The target is a bacterial type II toxin-antitoxin system toxin of the RelE/ParE family.

Target sequence: MMASNLIWEEEAIDDRADYFEWLYQQNPKAAEDADQYIEDTVDLLIENPFLGKDSEIVSGVRVLIIKGLSLNVYYQEGHGTVKVLRVLHQSRNIAKLI

Starting nanobody, numbered sequentially along the chain: QVQLVESGGGLVQPGGSLRLSCVASGFTSDNYVINWFRQAPGKEREFVAGVDSYTGSTYYADSVKGRFTVSRDDAKNTVYLQMNSLKPEDTGVYYCKRHDLDEFLVLWGQGTQVTVSS

Computed backbone of the complex, before any changes:
């Protein structure tokens, strides 16, 4: 079932901006392309909120993997809303960060 | 070189059926999403139906649920949209969009016109 809306939590917005700024210092074009790809990939959750897998660590949290960027998008789905919680490098210890 | 090509559109009377094809070539990943969108004149592009290749799950907009079915033929790298019980409101240009989840690749097809009219 499609979501009615998709919300970026403050921490997810900050995560996304941090990743962008880090990559921008190395390659501005790559940073812009990656940021667009993050946006496009997360928007898939509007059409299919269950695209990500259960996190197995935090109840009610799902993870959408962006393998090409080594990023995990942590989100919740409920009552027609997708809420993006974090966008973290796959090496991060998510139990302490969510 | 990657390509995504839709076909199967046409003129059909209300209540009729059409099957659209979305043929992919040149892709190296088998972890993808194919979403069908449509755009009627003067309206924004809207989601119709989709499939997640990894789980095989299909999902539909409420307006087409029960009338449209997505299916795949992996041997032909093709995703189909079977459209039954067509209505004038289904008229529009239908696009398939492929989002590769393992690589930086999002691609739209060129679109195929579907017209449902008496």
């Amino acid at each position: 079932m499609m979501a009615s809306n998709l919300i970026w939590e403050e921490e997810a917005i900050d995560d996304r901006a941090d990743y962008f700024e880090w990559l921008y210092q190395q390659n501005p074009k790559a940073a812009e392309d990656a940021d667009q790809y993050i946006e496009d990939t997360v928007d898939l959750l509007i059409e299919n909120p269950f695209l990500g897998k259960d996190s197995e660590i935090v109840s009610g949290v799902r993870v959408l993997i962006i393998k090409g960027l080594s990023l995990n998008v942590y989100y919740q789905e409920g009552h027609g809303t997708v809420k993006v919680l974090r966008v973290l490098h796959q090496s991060r210890n998510i139990a302490k960060l969510i | 070189q990657v390509q995504l090509v839709e076909s199967g559109g046409g003129l059909v009377q209300p209540g009729g059926s059409l099957r659209l094809s979305c043929v992919a070539s040149g892709f190296t990943s088998d972890n993808y999403v194919i979403n069908w969108f449509r755009q009627a004149p003067g309206k924004e592009r809207e989601f119709v139906a989709g499939v997640d290749s990894y789980t095989g799950s299909t999902y539909y907009a409420d307006s087409v649920k029960g009338r449209f079915t997505v299916s795949r033929d992996d041997a032909k790298n093709t995703v189909y949209l079977q459209m039954n019980s067509l209505k004038p409101e289904d008229t529009g240009v239908y696009y398939c969009k492929r989002h590769d989840l393992d690589e930086f690749l999002v691609l739209w097809g060129q679109g195929t016109q579907v017209t449902v009219s008496s």

All structures and binding changes described here came from computational prediction, not from experiment.

The first candidate carried F104A in the nanobody's CDR3, where the phenylalanine lay against target Y37, G68 and L69. Predicted affinity increased. Alanine kept these neighbors, and although binder E103 lost its backbone hydrogen bond to Y37, binder L101 gained backbone bonds to target K67 and G68, and binder D102 reached K67. Removing the ring probably let the loop settle closer. This became the parent sequence.

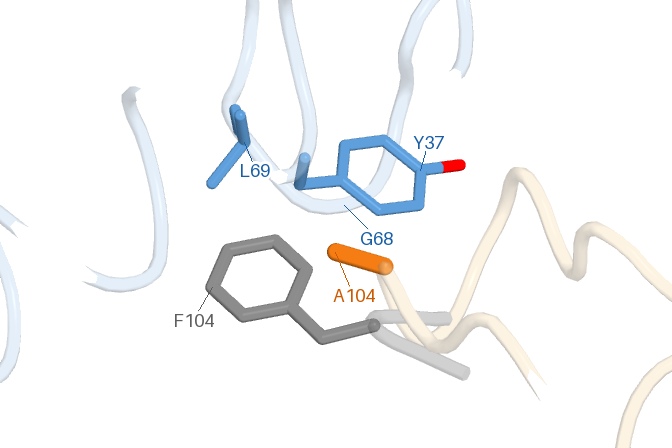
F104A beside target Y37, G68 and L69, with the old side chain gray, the new one orange and target residues blue. Here and below, any dashes link polar atoms that lie close in one sampled model; the text follows the consensus of the predictions, so the two can differ.

Next came L105F, at a CDR3 leucine that only grazed target Y37. Computed binding was essentially unchanged, and the parent sequence stayed. The ring was just as peripheral as the leucine, and binder D102 lost its contact with target K67 at no evident cost.

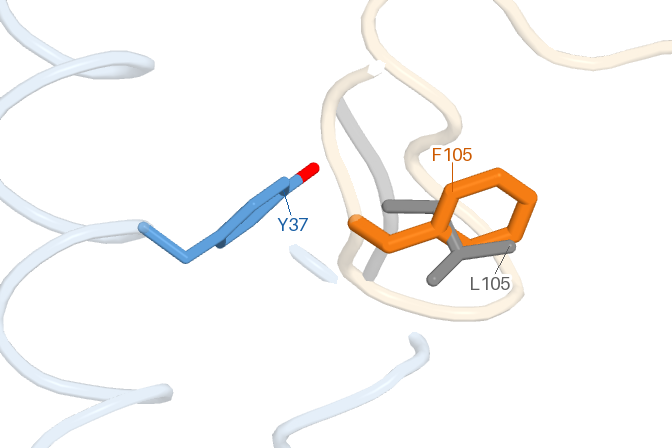
L105F with target Y37.

In CDR2, Y59T replaced a tyrosine resting on target E47 and N48. Predicted affinity decreased sharply. Threonine touched target M2 and E47 and hydrogen-bonded to the E47 backbone, but lost N48, while binder Y54 met target K53. The new contacts apparently could not make up for the tyrosine's long, polar-tipped side chain.

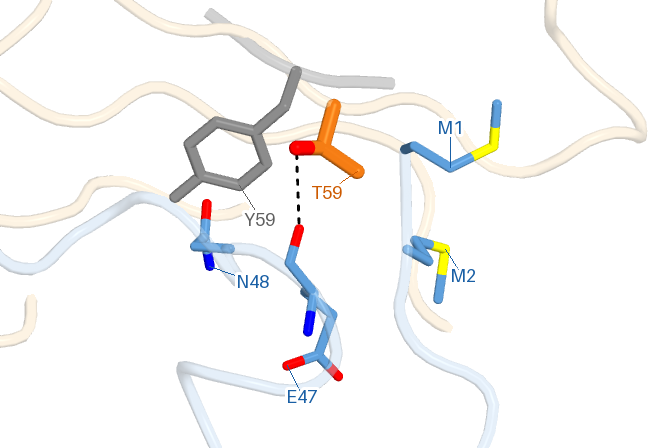
Y59T with target M1, M2, E47 and N48.

One candidate combined N35D, H99F and L105F. In CDR1, N35 lightly brushed target L44 and E47; in CDR3, H99 contacted target D40 and L44 and hydrogen-bonded to T41, while L105 skimmed Y37. The combination was computed to be strongly unfavorable, with no reliable placement of the binder. Phenylalanine cannot make the histidine's hydrogen bond, and aspartate might repel E47, but neither effect was isolated.

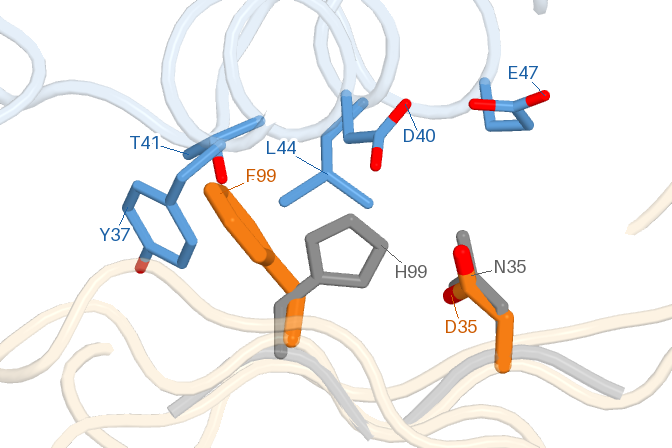
H99F and N35D laid onto the earlier design's pose, with target Y37, D40, T41, L44 and E47.

L105M put a flexible methionine in place of the leucine at the edge of target Y37. Predicted affinity held level, so leucine remained. Methionine also made only glancing contact, and binder D102 again lost target K67. This position seemed too peripheral to distinguish among these hydrophobic residues.

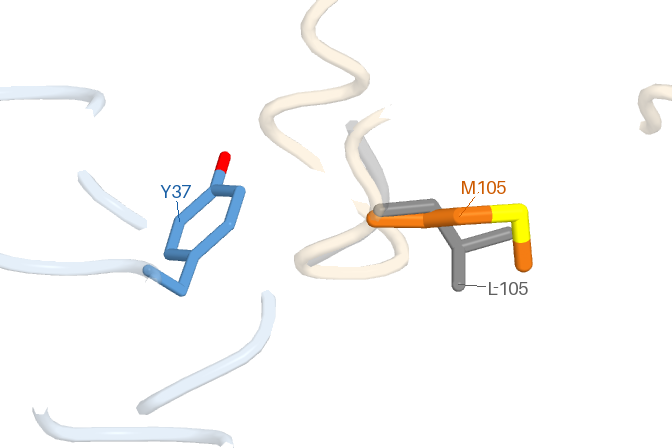
L105M with target Y37.

D102F replaced the CDR3 aspartate that lay against target K67. Computed binding went down steeply, and the complex could not be modelled with confidence. Losing a negative charge beside the lysine or disturbing the loop might have mattered in this parent sequence, but the contacts did not establish a cause.

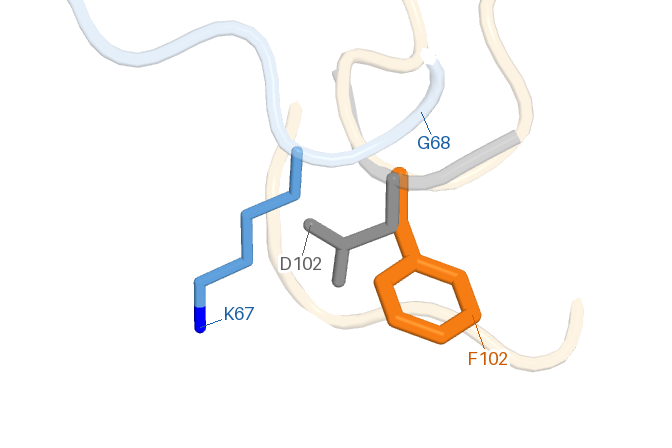
D102F with target K67 and G68.

L101S changed the CDR3 residue whose main chain hydrogen-bonded to the main chain of target K67 and G68. A large decrease in predicted affinity followed, and no dependable binding arrangement emerged. Serine has the same backbone groups as leucine, so the hydrophobic side chain was probably needed to hold them in place.

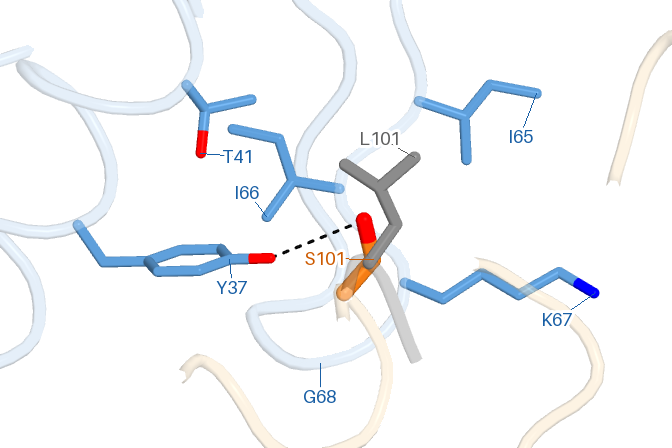
L101S with target Y37, T41 and I65 through G68.

The neighboring CDR3 residue, D100, hydrogen-bonded through its backbone to target Y37. Its replacement D100L was computed to be unfavorable. That bond survived, but binder L101 lost its bond to target K67, suggesting that the aspartate helped shape the loop.

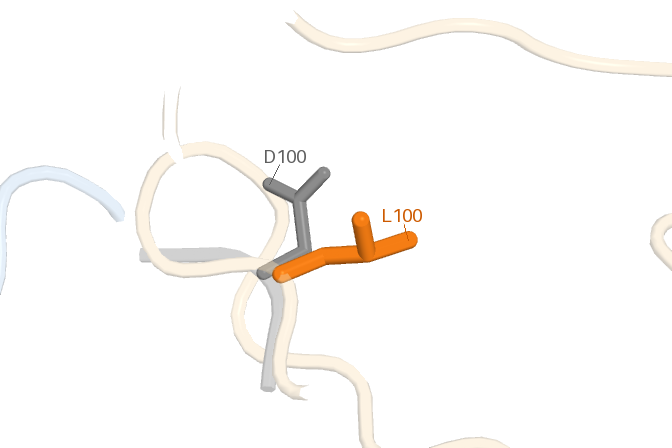
D100L, with no target residue close enough to be drawn.

L101F introduced an aromatic ring where leucine had made the backbone bonds to target K67 and G68. Computed binding went up. Phenylalanine preserved those bonds and reached target L44 and L64, while binder H99 gained contact with target Y37 and T41 and a hydrogen bond to Y37. The larger side chain likely filled a hydrophobic patch and seated the loop more firmly. The parent sequence now carried both A104 and F101.

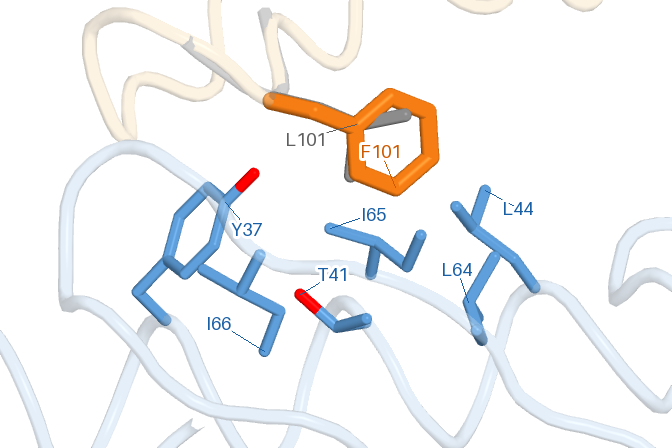
L101F with target Y37, T41, L44, L64, I65 and I66.

Y59F removed only the hydroxyl from the CDR2 tyrosine lying over target E47 and N48. Predicted affinity decreased greatly. The ring stayed on N48 but lost E47. The hydroxyl may have suited this polar surface, although no hydrogen bond from it had been identified.

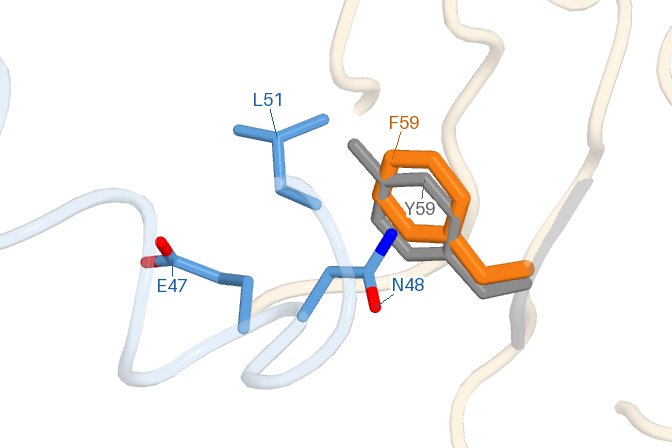
Y59F with target E47, N48 and L51.

N35W, F101H and D102A were tested together. Binder N35 sat at the fringe of target L44 and E47, F101 contacted target L44 and L64 while bonding to the K67 and G68 backbone, and D102 now only brushed those last two residues. Computed binding went far down, leaving the binder's position uncertain. Crowding by tryptophan or a polar histidine on the leucine patch could have contributed, but the replacements could not be judged separately.

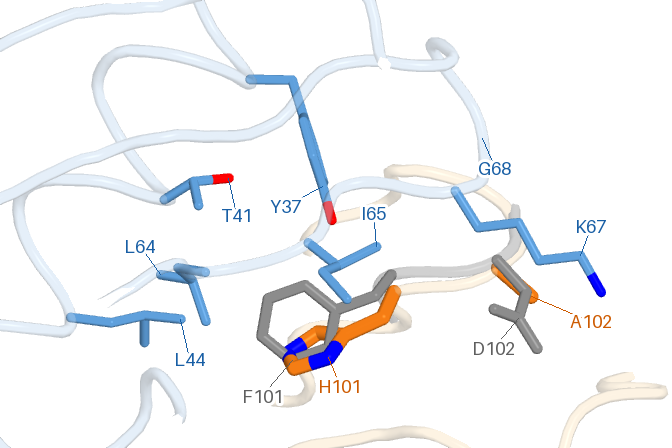
F101H and D102A laid onto the earlier design's pose, with target Y37, T41, L44, L64, I65, K67 and G68.

F101D exchanged the ring on target L44 and L64 for a short, charged side chain. This was computed to be highly unfavorable, and no trustworthy complex was obtained. Burying a carboxylate against leucines means stripping away its water with little in return, a plausible reason for the loss.

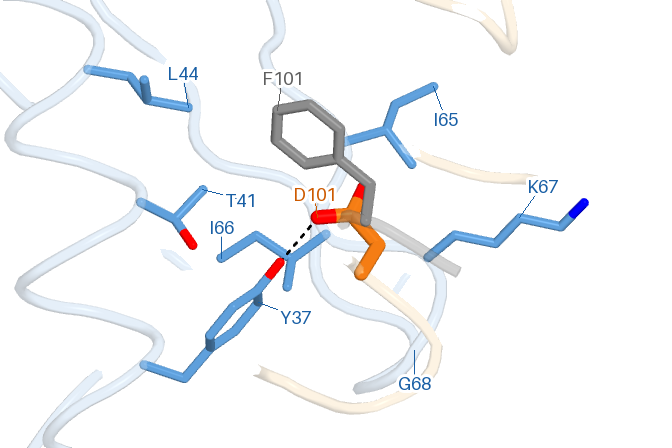
F101D with target Y37, T41, L44 and I65 through G68.

F101Y added a hydroxyl to that same ring against target L44 and L64. Predicted affinity decreased by a wide margin. The nanobody was modelled in a different orientation, with the tyrosine hydrogen-bonding to target D18 and touching L88, R92 and L97. The original site probably had no room or polar partner for the hydroxyl.

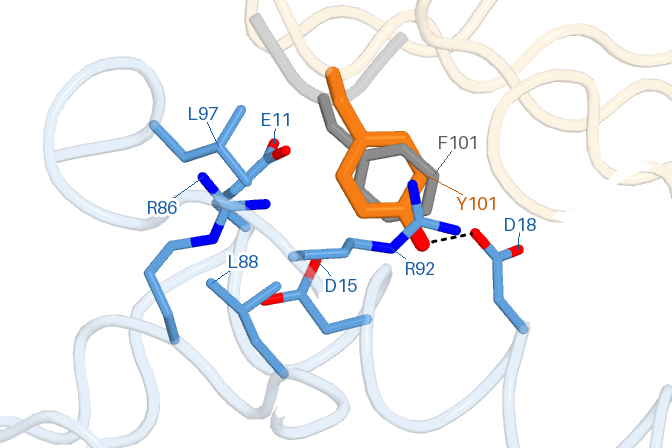
F101Y, with the old binder laid onto the new pose, near target E11, D15, D18, R86, L88, R92 and L97.

D102W placed a tryptophan where the aspartate skimmed target K67 and G68. Computed binding hardly moved, and the parent sequence was retained. Tryptophan lay against K67, so neither a negative charge nor a small side chain seemed essential here. The contrast with D102F might reflect firmer anchoring by binder F101, but both the replacement and the parent sequence differed.

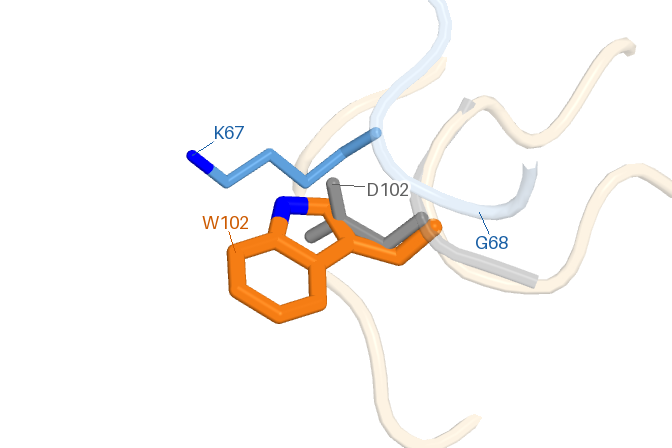
D102W with target K67 and G68.

Another candidate joined S53G and Y54D in CDR2 with A104P in CDR3. S53 had no consistent target contact, Y54 grazed target K53, and A104 touched target Y37, G68 and L69. Predicted affinity increased, and all three entered the parent sequence. Proline kept Y37 and L69 but not G68, and neither new CDR2 residue engaged the target steadily. Proline may have stiffened the loop in a suitable shape, but the contacts did not explain the gain or assign it to one replacement.

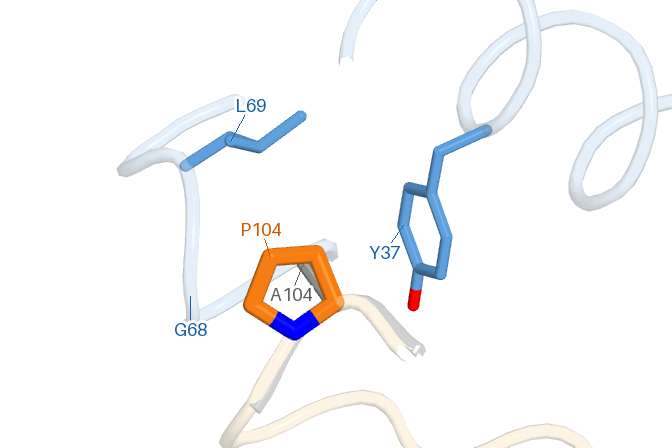
A104P with target Y37, G68 and L69.

D52A and S57N in CDR2 were then combined with V106I in CDR3. D52 rested on target L51, S57 made no lasting contact, and V106 lay against target Y37. There was no appreciable change in predicted affinity, and none was adopted. Isoleucine additionally reached target D40, alanine largely withdrew from L51, and asparagine remained unengaged. Binder H99 lost its hydrogen bond to Y37 and binder P104 lost target L69, so gains and losses may have cancelled.

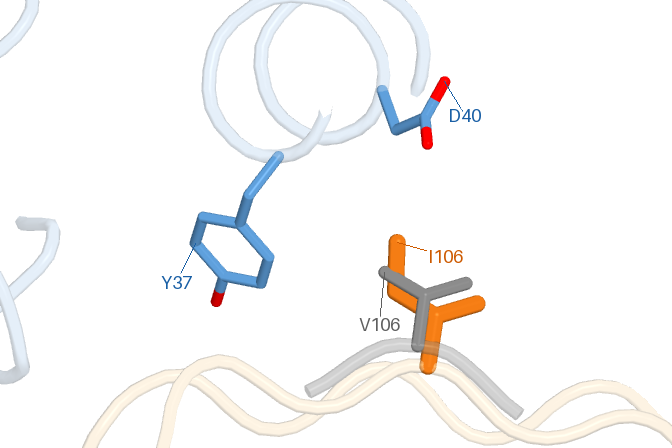
V106I with target Y37 and D40.

Y59F was tried in the updated parent sequence, whose tyrosine still covered target E47 and N48. Computed binding went down, though less severely than before. This time phenylalanine kept both neighbors, so the contacts alone did not account for the loss. Taken with the earlier replacements here, the result suggested that the hydroxyl-bearing ring suited this surface best.

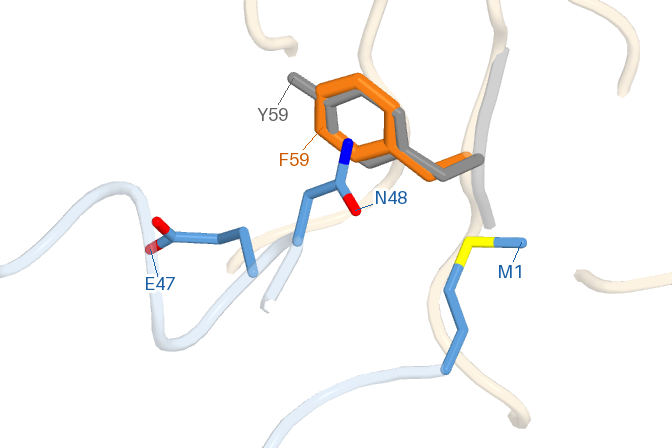
Y59F with target M1, E47 and N48.

F101V substituted a small, branched side chain for the ring that contacted target L44 and L64 and whose backbone bonded to K67 and G68. Predicted affinity decreased drastically. All those contacts disappeared, and binder V101 and E103 instead made backbone hydrogen bonds to target Y37. Binder H99 lost its bond to Y37, and binder P104 lost target L69. Valine, though hydrophobic, was probably too short to anchor the loop.

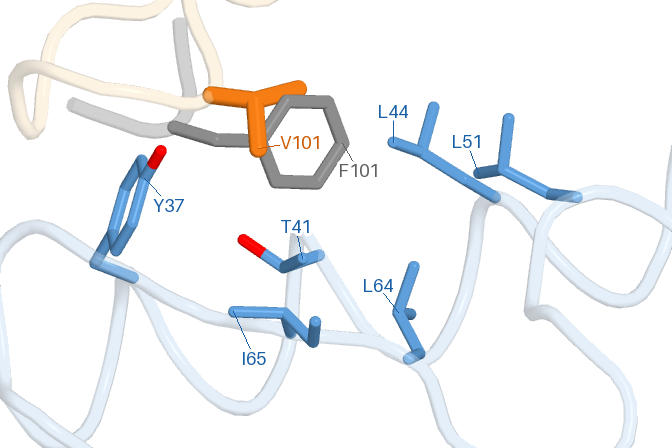
F101V with target Y37, T41, L44, L51, L64 and I65.

The best design overall differed from the start by S53G, Y54D, L101F and F104P, the last reached by way of alanine. Its predicted affinity was far higher, and its interface was modelled with confidence.

Final sequence: QVQLVESGGGLVQPGGSLRLSCVASGFTSDNYVINWFRQAPGKEREFVAGVDGDTGSTYYADSVKGRFTVSRDDAKNTVYLQMNSLKPEDTGVYYCKRHDFDEPLVLWGQGTQVTVSS

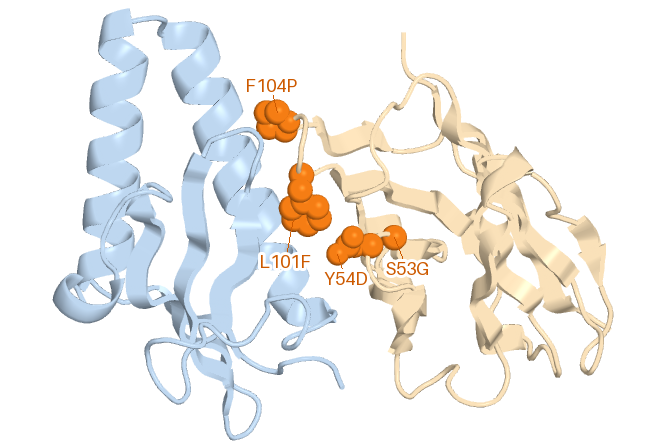
The final complex, with the target pale blue, the binder pale orange and side chains that differ from the start as orange spheres.

The predictions favored a CDR3 anchored by a large, nonpolar side chain at binder position 101. Phenylalanine served best, covering target L44 and L64 while its backbone paired with K67 and G68; short, charged or hydroxyl-bearing residues were strongly disfavored. Nearby, the favored design used a compact residue at binder position 104 against target Y37 and L69, aspartate at 100, and histidine at 99 to hydrogen-bond to target Y37 and T41, although that histidine was never replaced alone.

Outside CDR3, the predictions favored tyrosine at binder position 59 over target E47 and N48, and disfavored shortening it or removing its hydroxyl. Binder V33 on target L44 and L51, F47 on target M2 and E47, D52 on L51 and V106 on Y37 completed the interface without being tested individually. Extra bulk at binder positions 102 and 105 brought no predicted benefit, and phenylalanine at 102 was a risk.